# Changing a minibinder against NusA, one variant at a time

Our target is the probable transcription termination protein NusA.

Target sequence: MSSGIKFTSHEMRYIALFESITGATVKDCIVNDDSGRIIFVVKEGNIGMAIGRRGKNIHLLEKMTGKKHEVIEHSENPAQFIKNALKPARVNEIRITERPDGKTIAVVSVNPKDKGVAIGKNGRNAERIRFLAKRYFQIQNVSIM

Starting binder: SDDDDAEAMREFVRAMKRARRAFDAIMSGGDSPEERAAFARALRRVKRLLRKYRDKLDNPDFFDYVMSADDD

Predicted structure:
Amino acid sequence: MSSGIKFTSHEMRYIALFESITGATVKDCIVNDDSGRIIFVVKEGNIGMAIGRRGKNIHLLEKMTGKKHEVIEHSENPAQFIKNALKPARVNEIRITERPDGKTIAVVSVNPKDKGVAIGKNGRNAERIRFLAKRYFQIQNVSIM
Amino acid sequence: SDDDDAEAMREFVRAMKRARRAFDAIMSGGDSPEERAAFARALRRVKRLLRKYRDKLDNPDFFDYVMSADDD
């Protein structure tokens, strides 16, 4: 773990299992016990390894833990990270703007046919992206259009 | 053969069940050296079977069975 994020023992156990099965390097792990979901942010270049052919690795991990595994490829570039988090939705444009008050926002244009996928059931994917963008890049809001 | 596939499926399901139980034990607050060792052994067995049955896992029917089988 190289980003200064400190993990609980609980998170460390999930990370250890994930890295052992996939060989991918985990940058962050966010556990939501209430929803039974875990978000893994993996090192740039490791997304294919993390998922595995036909999603094999993720299926195994879900079977072994009983938890849904969501995987996003890390990027140091905020726009690229948001694009990664929106896959498979097709992104037309991402505009990141610093306002005069110092707050940073992102406006994302997606293919209209993919807007449902981008936002996710009950808006969950949009909320996930907002959470992560704020966490890593101090982006105060992400608007998906 | 069908018999070889059935045996491989059973071996895999058993290994996954053991790994799940060992992991659940760790996660429910029993994080002793013994429990960590048991999980490490269970995990090592699963990884060995992934290598052993790499070709069989390319078969969608085999893959779906192994990944969707429930503990009874």

Every structure and outcome we discuss is a computer prediction, and none has been measured at the bench.

## 1. Arg20Phe + Phe39Tyr + Leu43Val + Asp70Met

On the binder, Arg20 hydrogen-bonds to the backbone of target Lys63 and lies against Met64 and Thr65. Phe39 touches target Leu17, Leu43 touches Leu17 and Ile21, and Asp70 grazes Lys63.

With these changes in place, predicted engagement is far worse than for the starting binder, which remains our working design. No reliable pose emerges, so we cannot single out a cause.

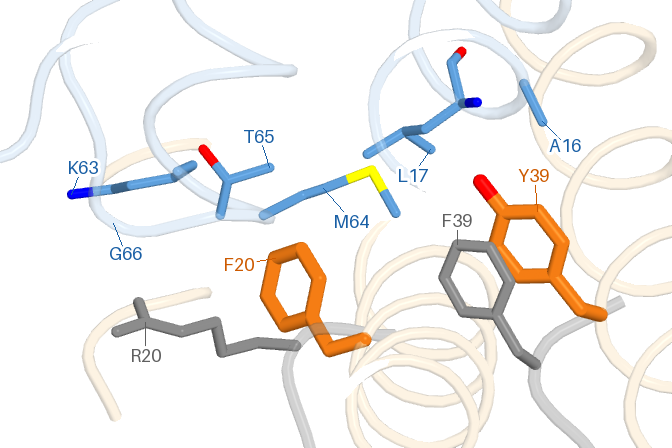
Arg20Phe and Phe39Tyr near target Leu17, Lys63, Met64 and Thr65, with old side chains gray, new ones orange and target residues blue. Here and below, any dashes link polar atoms that lie close in one sampled model; the description keeps to bonds found in a majority of the models.

## 2. Phe23Asp + Met67Phe

Phe23, in the binder's first helix, rests on target Arg13, Tyr14, Leu17 and Thr65. Met67, in the third, meets target His59 and Leu60.

This complex is predicted to be far weaker, and its arrangement is uncertain. Putting a charge where a ring covered nonpolar surface is plausibly costly, though the bulky Phe67 may contribute.

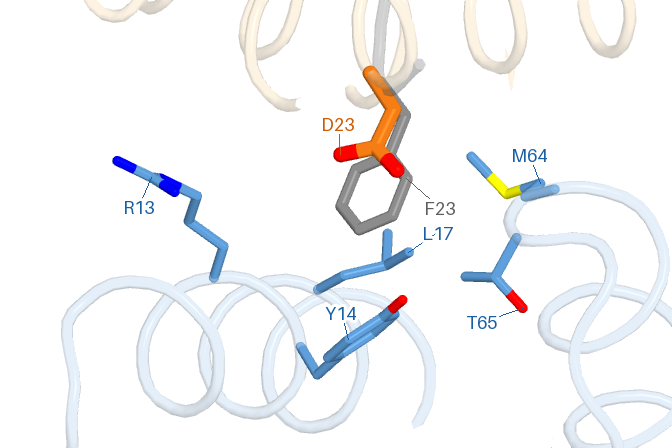
Phe23Asp, overlaid on the earlier pose, beside target Arg13, Tyr14, Leu17 and Thr65.

## 3. Phe23Tyr + Phe39Tyr + Phe63Asn + Ala69Ser

Binder Phe23 and Phe39 share target Leu17. Phe63 lies against target Lys56 and His59, and Ala69's backbone hydrogen-bonds to Lys63.

These changes severely compromise predicted affinity, leaving no dependable pose. Each adds polarity, which may suit these largely nonpolar contacts poorly.

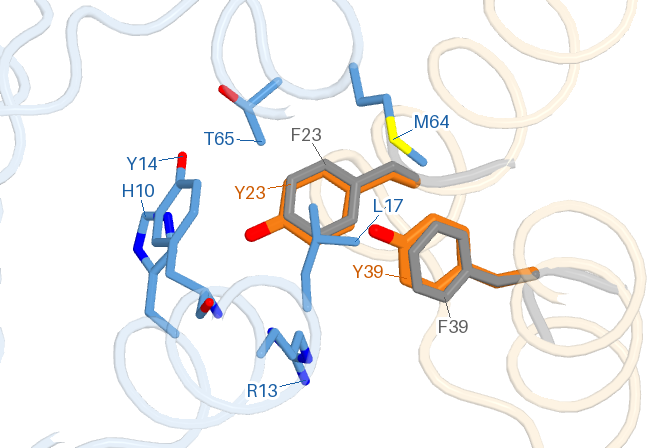
Phe23Tyr and Phe39Tyr, overlaid on the earlier pose, near target Arg13, Tyr14 and Leu17.

## 4. Asp64Gln + Met67Val

Both sit in the binder's third helix. Asp64 has no lasting target contact, while Met67 touches target His59 and Leu60.

The prediction places this variant above the working design, and we carry both changes forward. Val67 keeps only His59, but binder Phe63 now reaches Leu60 and Asp71 forms a salt bridge with target Lys63. The smaller side chain may let the helix settle, though Gln64, still without steady contact, could also matter.

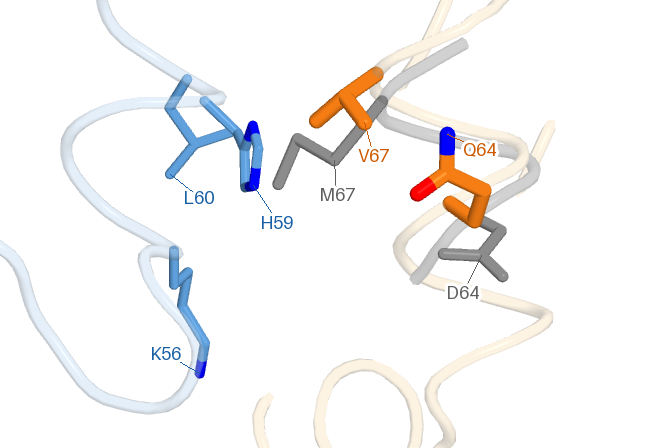
Met67Val and Asp64Gln with target Lys56, His59 and Leu60.

## 5. Ile26Val + Phe39Leu

Binder Ile26 leans on target Arg13, and Phe39, in the second helix, on Leu17.

This pair is expected to weaken the complex greatly. Val26 still meets Arg13, but Leu39 loses hold of Leu17, and other contacts slip, including binder Phe63 on target Leu60. Leucine may simply lack the ring's reach.

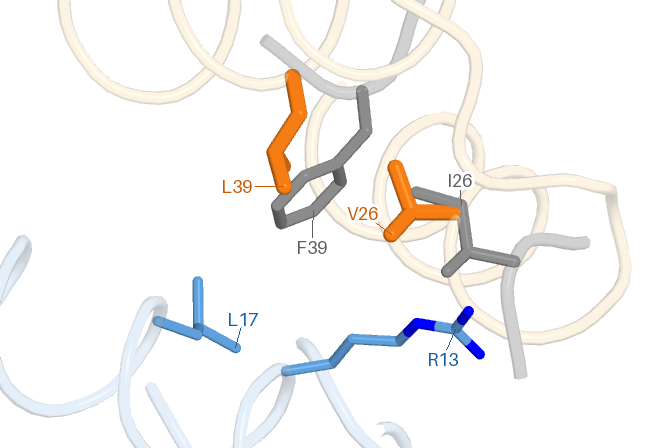
Ile26Val and Phe39Leu with target Arg13 and Leu17.

## 6. Met27Glu

Met27, in the binder's first helix, nestles against target His10, Arg13 and Tyr14.

With glutamate here, the target is predicted to be engaged far less well, with no trustworthy pose. A nearby arginine makes an acid look attractive, but this site apparently needs methionine's nonpolar packing more than a matching charge.

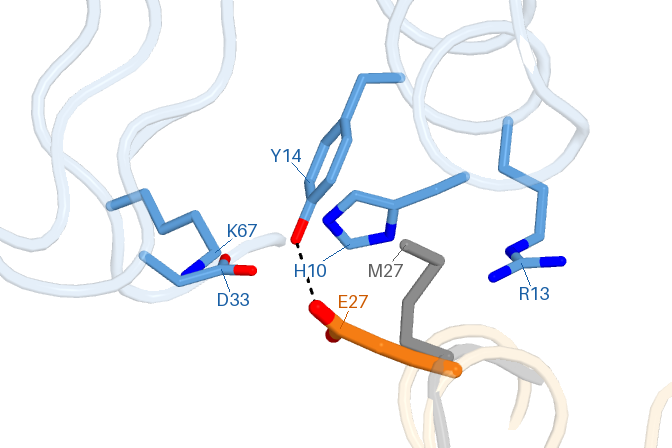
Met27Glu with target His10, Arg13 and Tyr14.

## 7. Met16Leu + Met27Asn + Leu43Met + Leu50Lys

Binder Met16 touches target Leu60, Lys63 and Met64, and Met27 sits by His10, Arg13 and Tyr14. Leu43 covers Leu17 and Ile21, while Leu50 meets Leu60.

The modelled complex holds together much less tightly. Asn27 hydrogen-bonds to Arg13 but gives up its packing, Met43 loses Ile21, and Leu16 loses Lys63. Lys50 adds a hydrogen bond to Ile21's backbone. The new polar bonds seem not to repay the lost packing.

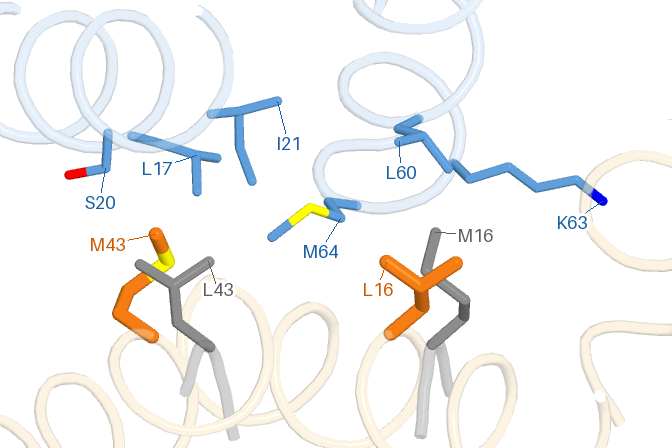
Leu43Met and Met16Leu with target Leu17, Ile21, Leu60 and Met64.

## 8. Met16Leu

Now take one of those changes alone, at the first-helix position facing target Leu60, Lys63 and Met64.

Met16Leu boosts predicted affinity and joins the working design. Leucine keeps the same partners, and binder Val46 now touches target Met64. A branched, less flexible side chain may fit this patch more snugly. The previous variant's loss therefore probably came from its other changes.

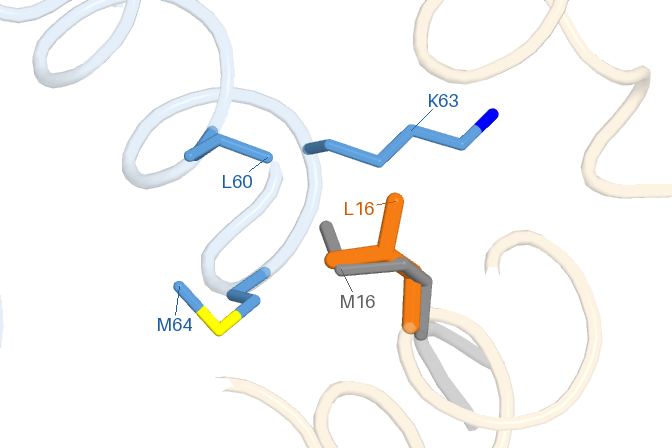
Met16Leu with target Leu60, Lys63 and Met64.

## 9. Phe12Gln + Pro60Asp + Asp70Glu + Asp71Glu

Binder Phe12, Pro60 and Asp70 only brush target Leu60, Arg54 and Lys63, respectively. Asp71 pairs with Lys63.

Computation puts this variant far below the working design, without a credible pose. The old contacts explain little, and Phe12 or Pro60 may instead support the binder's own fold.

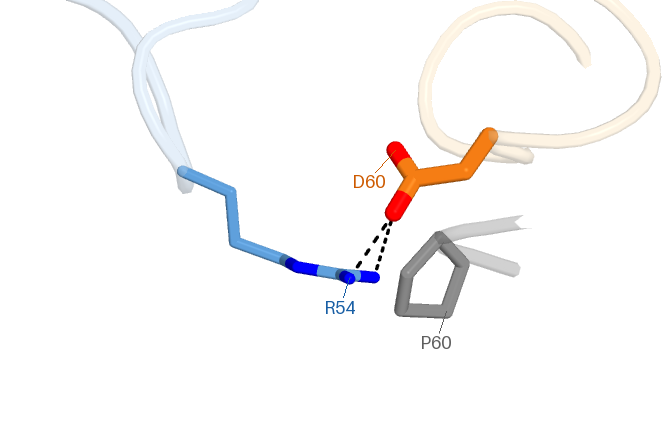
Pro60Asp beside target Arg54.

## 10. Leu43Val + Val46Glu + Leu57Gln + Val66Tyr

In the binder's second helix, Leu43 meets target Leu17 and Ile21, Val46 meets Met64, and Leu57 has no steady partner. Val66, in the third, grazes Lys63.

We expect a much weaker complex, and no pose is convincing. Shortening position 43 and charging position 46 could both spoil nonpolar packing.

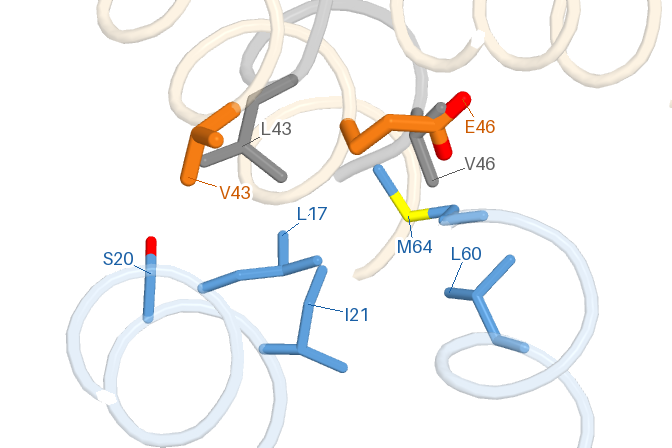
Leu43Val and Val46Glu with target Leu17, Ile21 and Met64.

## 11. Asp58Asn + Asp71Glu

Binder Asp58 makes a salt bridge to target Arg53 and a backbone hydrogen bond to Arg54. Asp71, in the tail, bridges to Lys63.

With these changes, predicted engagement is worse. Neutral Asn58 keeps only the backbone bond, and Glu71 scarcely reaches Lys63. The lost bridges probably explain the drop, suggesting that length matters as well as charge.

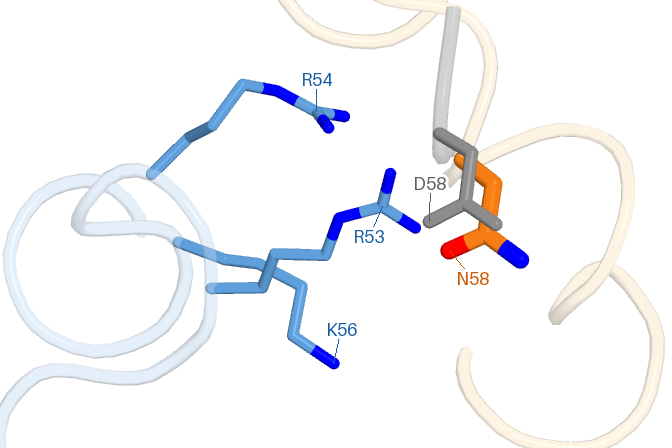
Asp58Asn with target Arg53, Arg54 and Lys56.

## 12. Leu57Asp + Asp58Glu + Phe63Tyr + Val66Leu

Binder Leu57 has no regular partner, Asp58 holds target Arg53 and Arg54, Phe63 covers Lys56, His59 and Leu60, and Val66 skims Lys63.

This variant is predicted to bind less tightly. Asp57 gains a salt bridge to Lys56 and Leu66 reaches Leu60, but Glu58 loses the Arg54 bond. Tyr63 hydrogen-bonds to Arg54's backbone and leaves His59 and Leu60, so its hydroxyl may draw the ring from a better seat.

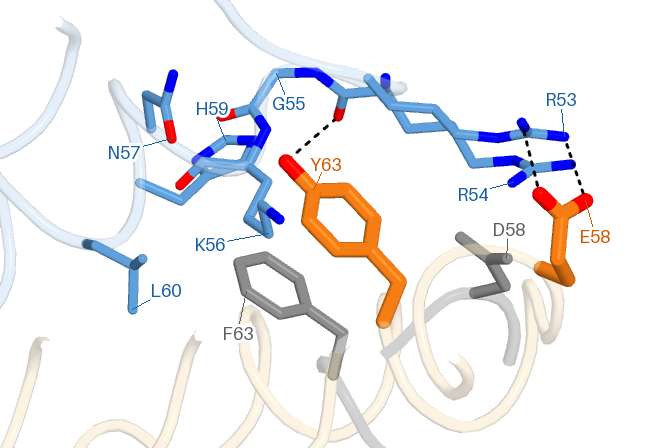
Phe63Tyr and Asp58Glu with target Arg53, Arg54, Lys56, His59 and Leu60.

## 13. Phe23Ile + Lys47Asn

Binder Phe23 spans target Arg13, Tyr14, Leu17 and Thr65, while Lys47 hydrogen-bonds to Ser20.

The pair sharply reduces predicted affinity. Asn47 preserves its bond, but Ile23 keeps only Leu17, and binder Leu16 loses target Leu60. Being hydrophobic is apparently not enough at position 23, where a broad ring seems needed.

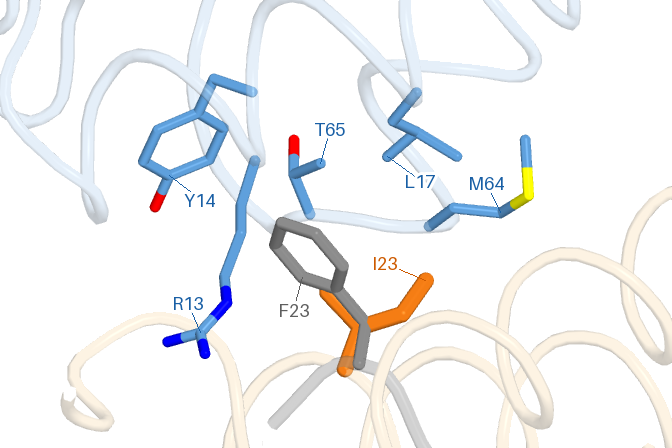
Phe23Ile with target Arg13, Tyr14, Leu17 and Thr65.

## 14. Glu35Asp

Glu35, in the binder's second helix, makes no sustained target contact.

The prediction leaves this variant about level with the working design, which we keep. Asp35 also stays clear of the target and retains the charge, presumably why little changes.

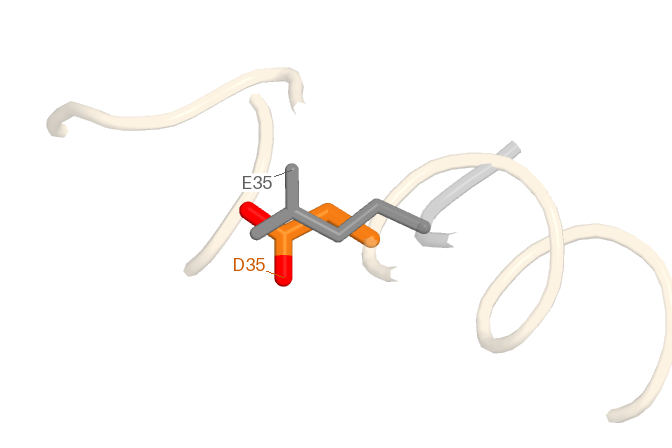
Glu35Asp, with no target residue close enough to draw.

## 15. Ala6Glu + Arg10Glu + Ile26Val + Val67Ile

Binder Ala6 and Arg10 have no steady target contacts. Ile26 touches target Arg13, and Val67 touches His59.

These changes are expected to strengthen the complex, and all enter the working design. Ile67 keeps His59 and adds a backbone hydrogen bond to Lys63. Val26 keeps Arg13, although binder Phe23 loses it. The glutamates make no lasting contact but may complement this basic target face from a distance.

We cannot divide the credit, but valine's acceptability here points to Phe39Leu as the problem in variant 5.

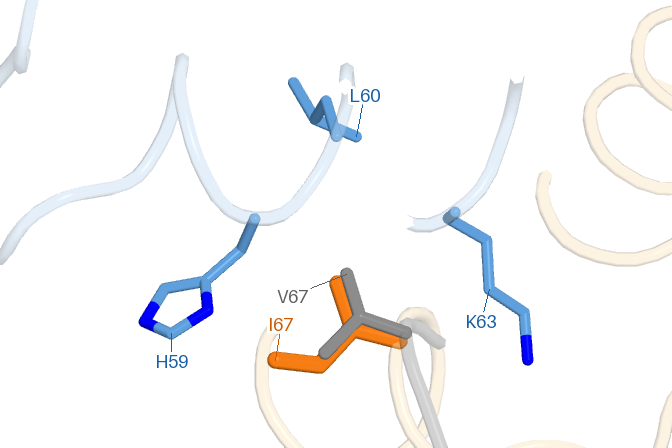
Val67Ile with target His59, Leu60 and Lys63.

## 16. Arg20Gly

Binder Arg20 now lies along target Met64 and Thr65.

With glycine in place, predicted engagement is far worse. Gly20 hardly touches Met64, and neighbours shift: binder Leu16 loses target Leu60, and Phe23 loses Tyr14. Arginine's long stem probably serves as packing, and glycine may also loosen the helix.

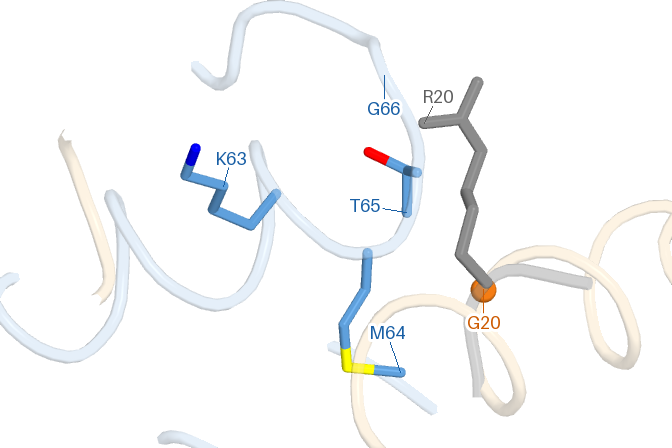
Arg20Gly with target Lys63, Met64 and Thr65.

## What this target wants

The best design is variant 15, predicted to be far better than the start, with a confidently modelled interface. It carries Ala6Glu + Arg10Glu + Met16Leu + Ile26Val + Asp64Gln + Met67Ile.

Final binder: SDDDDEEAMEEFVRALKRARRAFDAVMSGGDSPEERAAFARALRRVKRLLRKYRDKLDNPDFFQYVISADDD

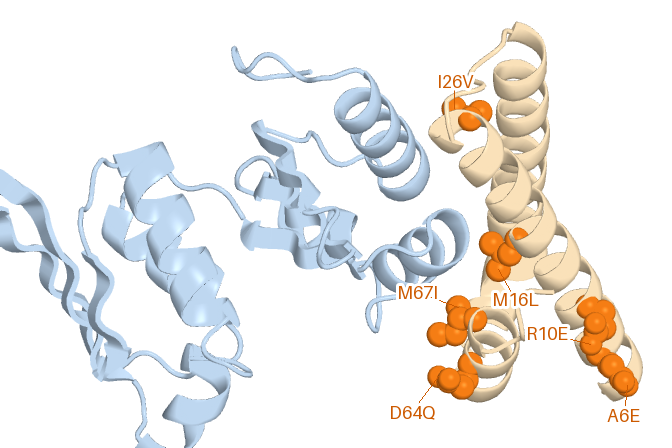
The final complex, with the target pale blue, the binder pale orange and changed side chains as orange spheres.

The predictions favor nonpolar cover for two helical patches on the target. Around target Tyr14, Leu17 and Ile21, keep binder Phe23, Met27, Phe39 and Leu43. Around target His59, Leu60 and Met64, they favor leucine at 16, a long side chain at 20, nonpolar Val46 and Leu50, phenylalanine at 63 and a branched residue at 67.

At the rim, they favor aspartates at binder positions 31, 58 and 71, facing target Arg13, Arg53 and Lys63. Avoid shrinking the rings, stripping position 20, breaking those salt bridges or trading packing for polar bonds. The evidence is clearest for positions 16, 20 and 27, where interface changes were tested alone. Elsewhere, it rests on grouped changes or modelled contacts.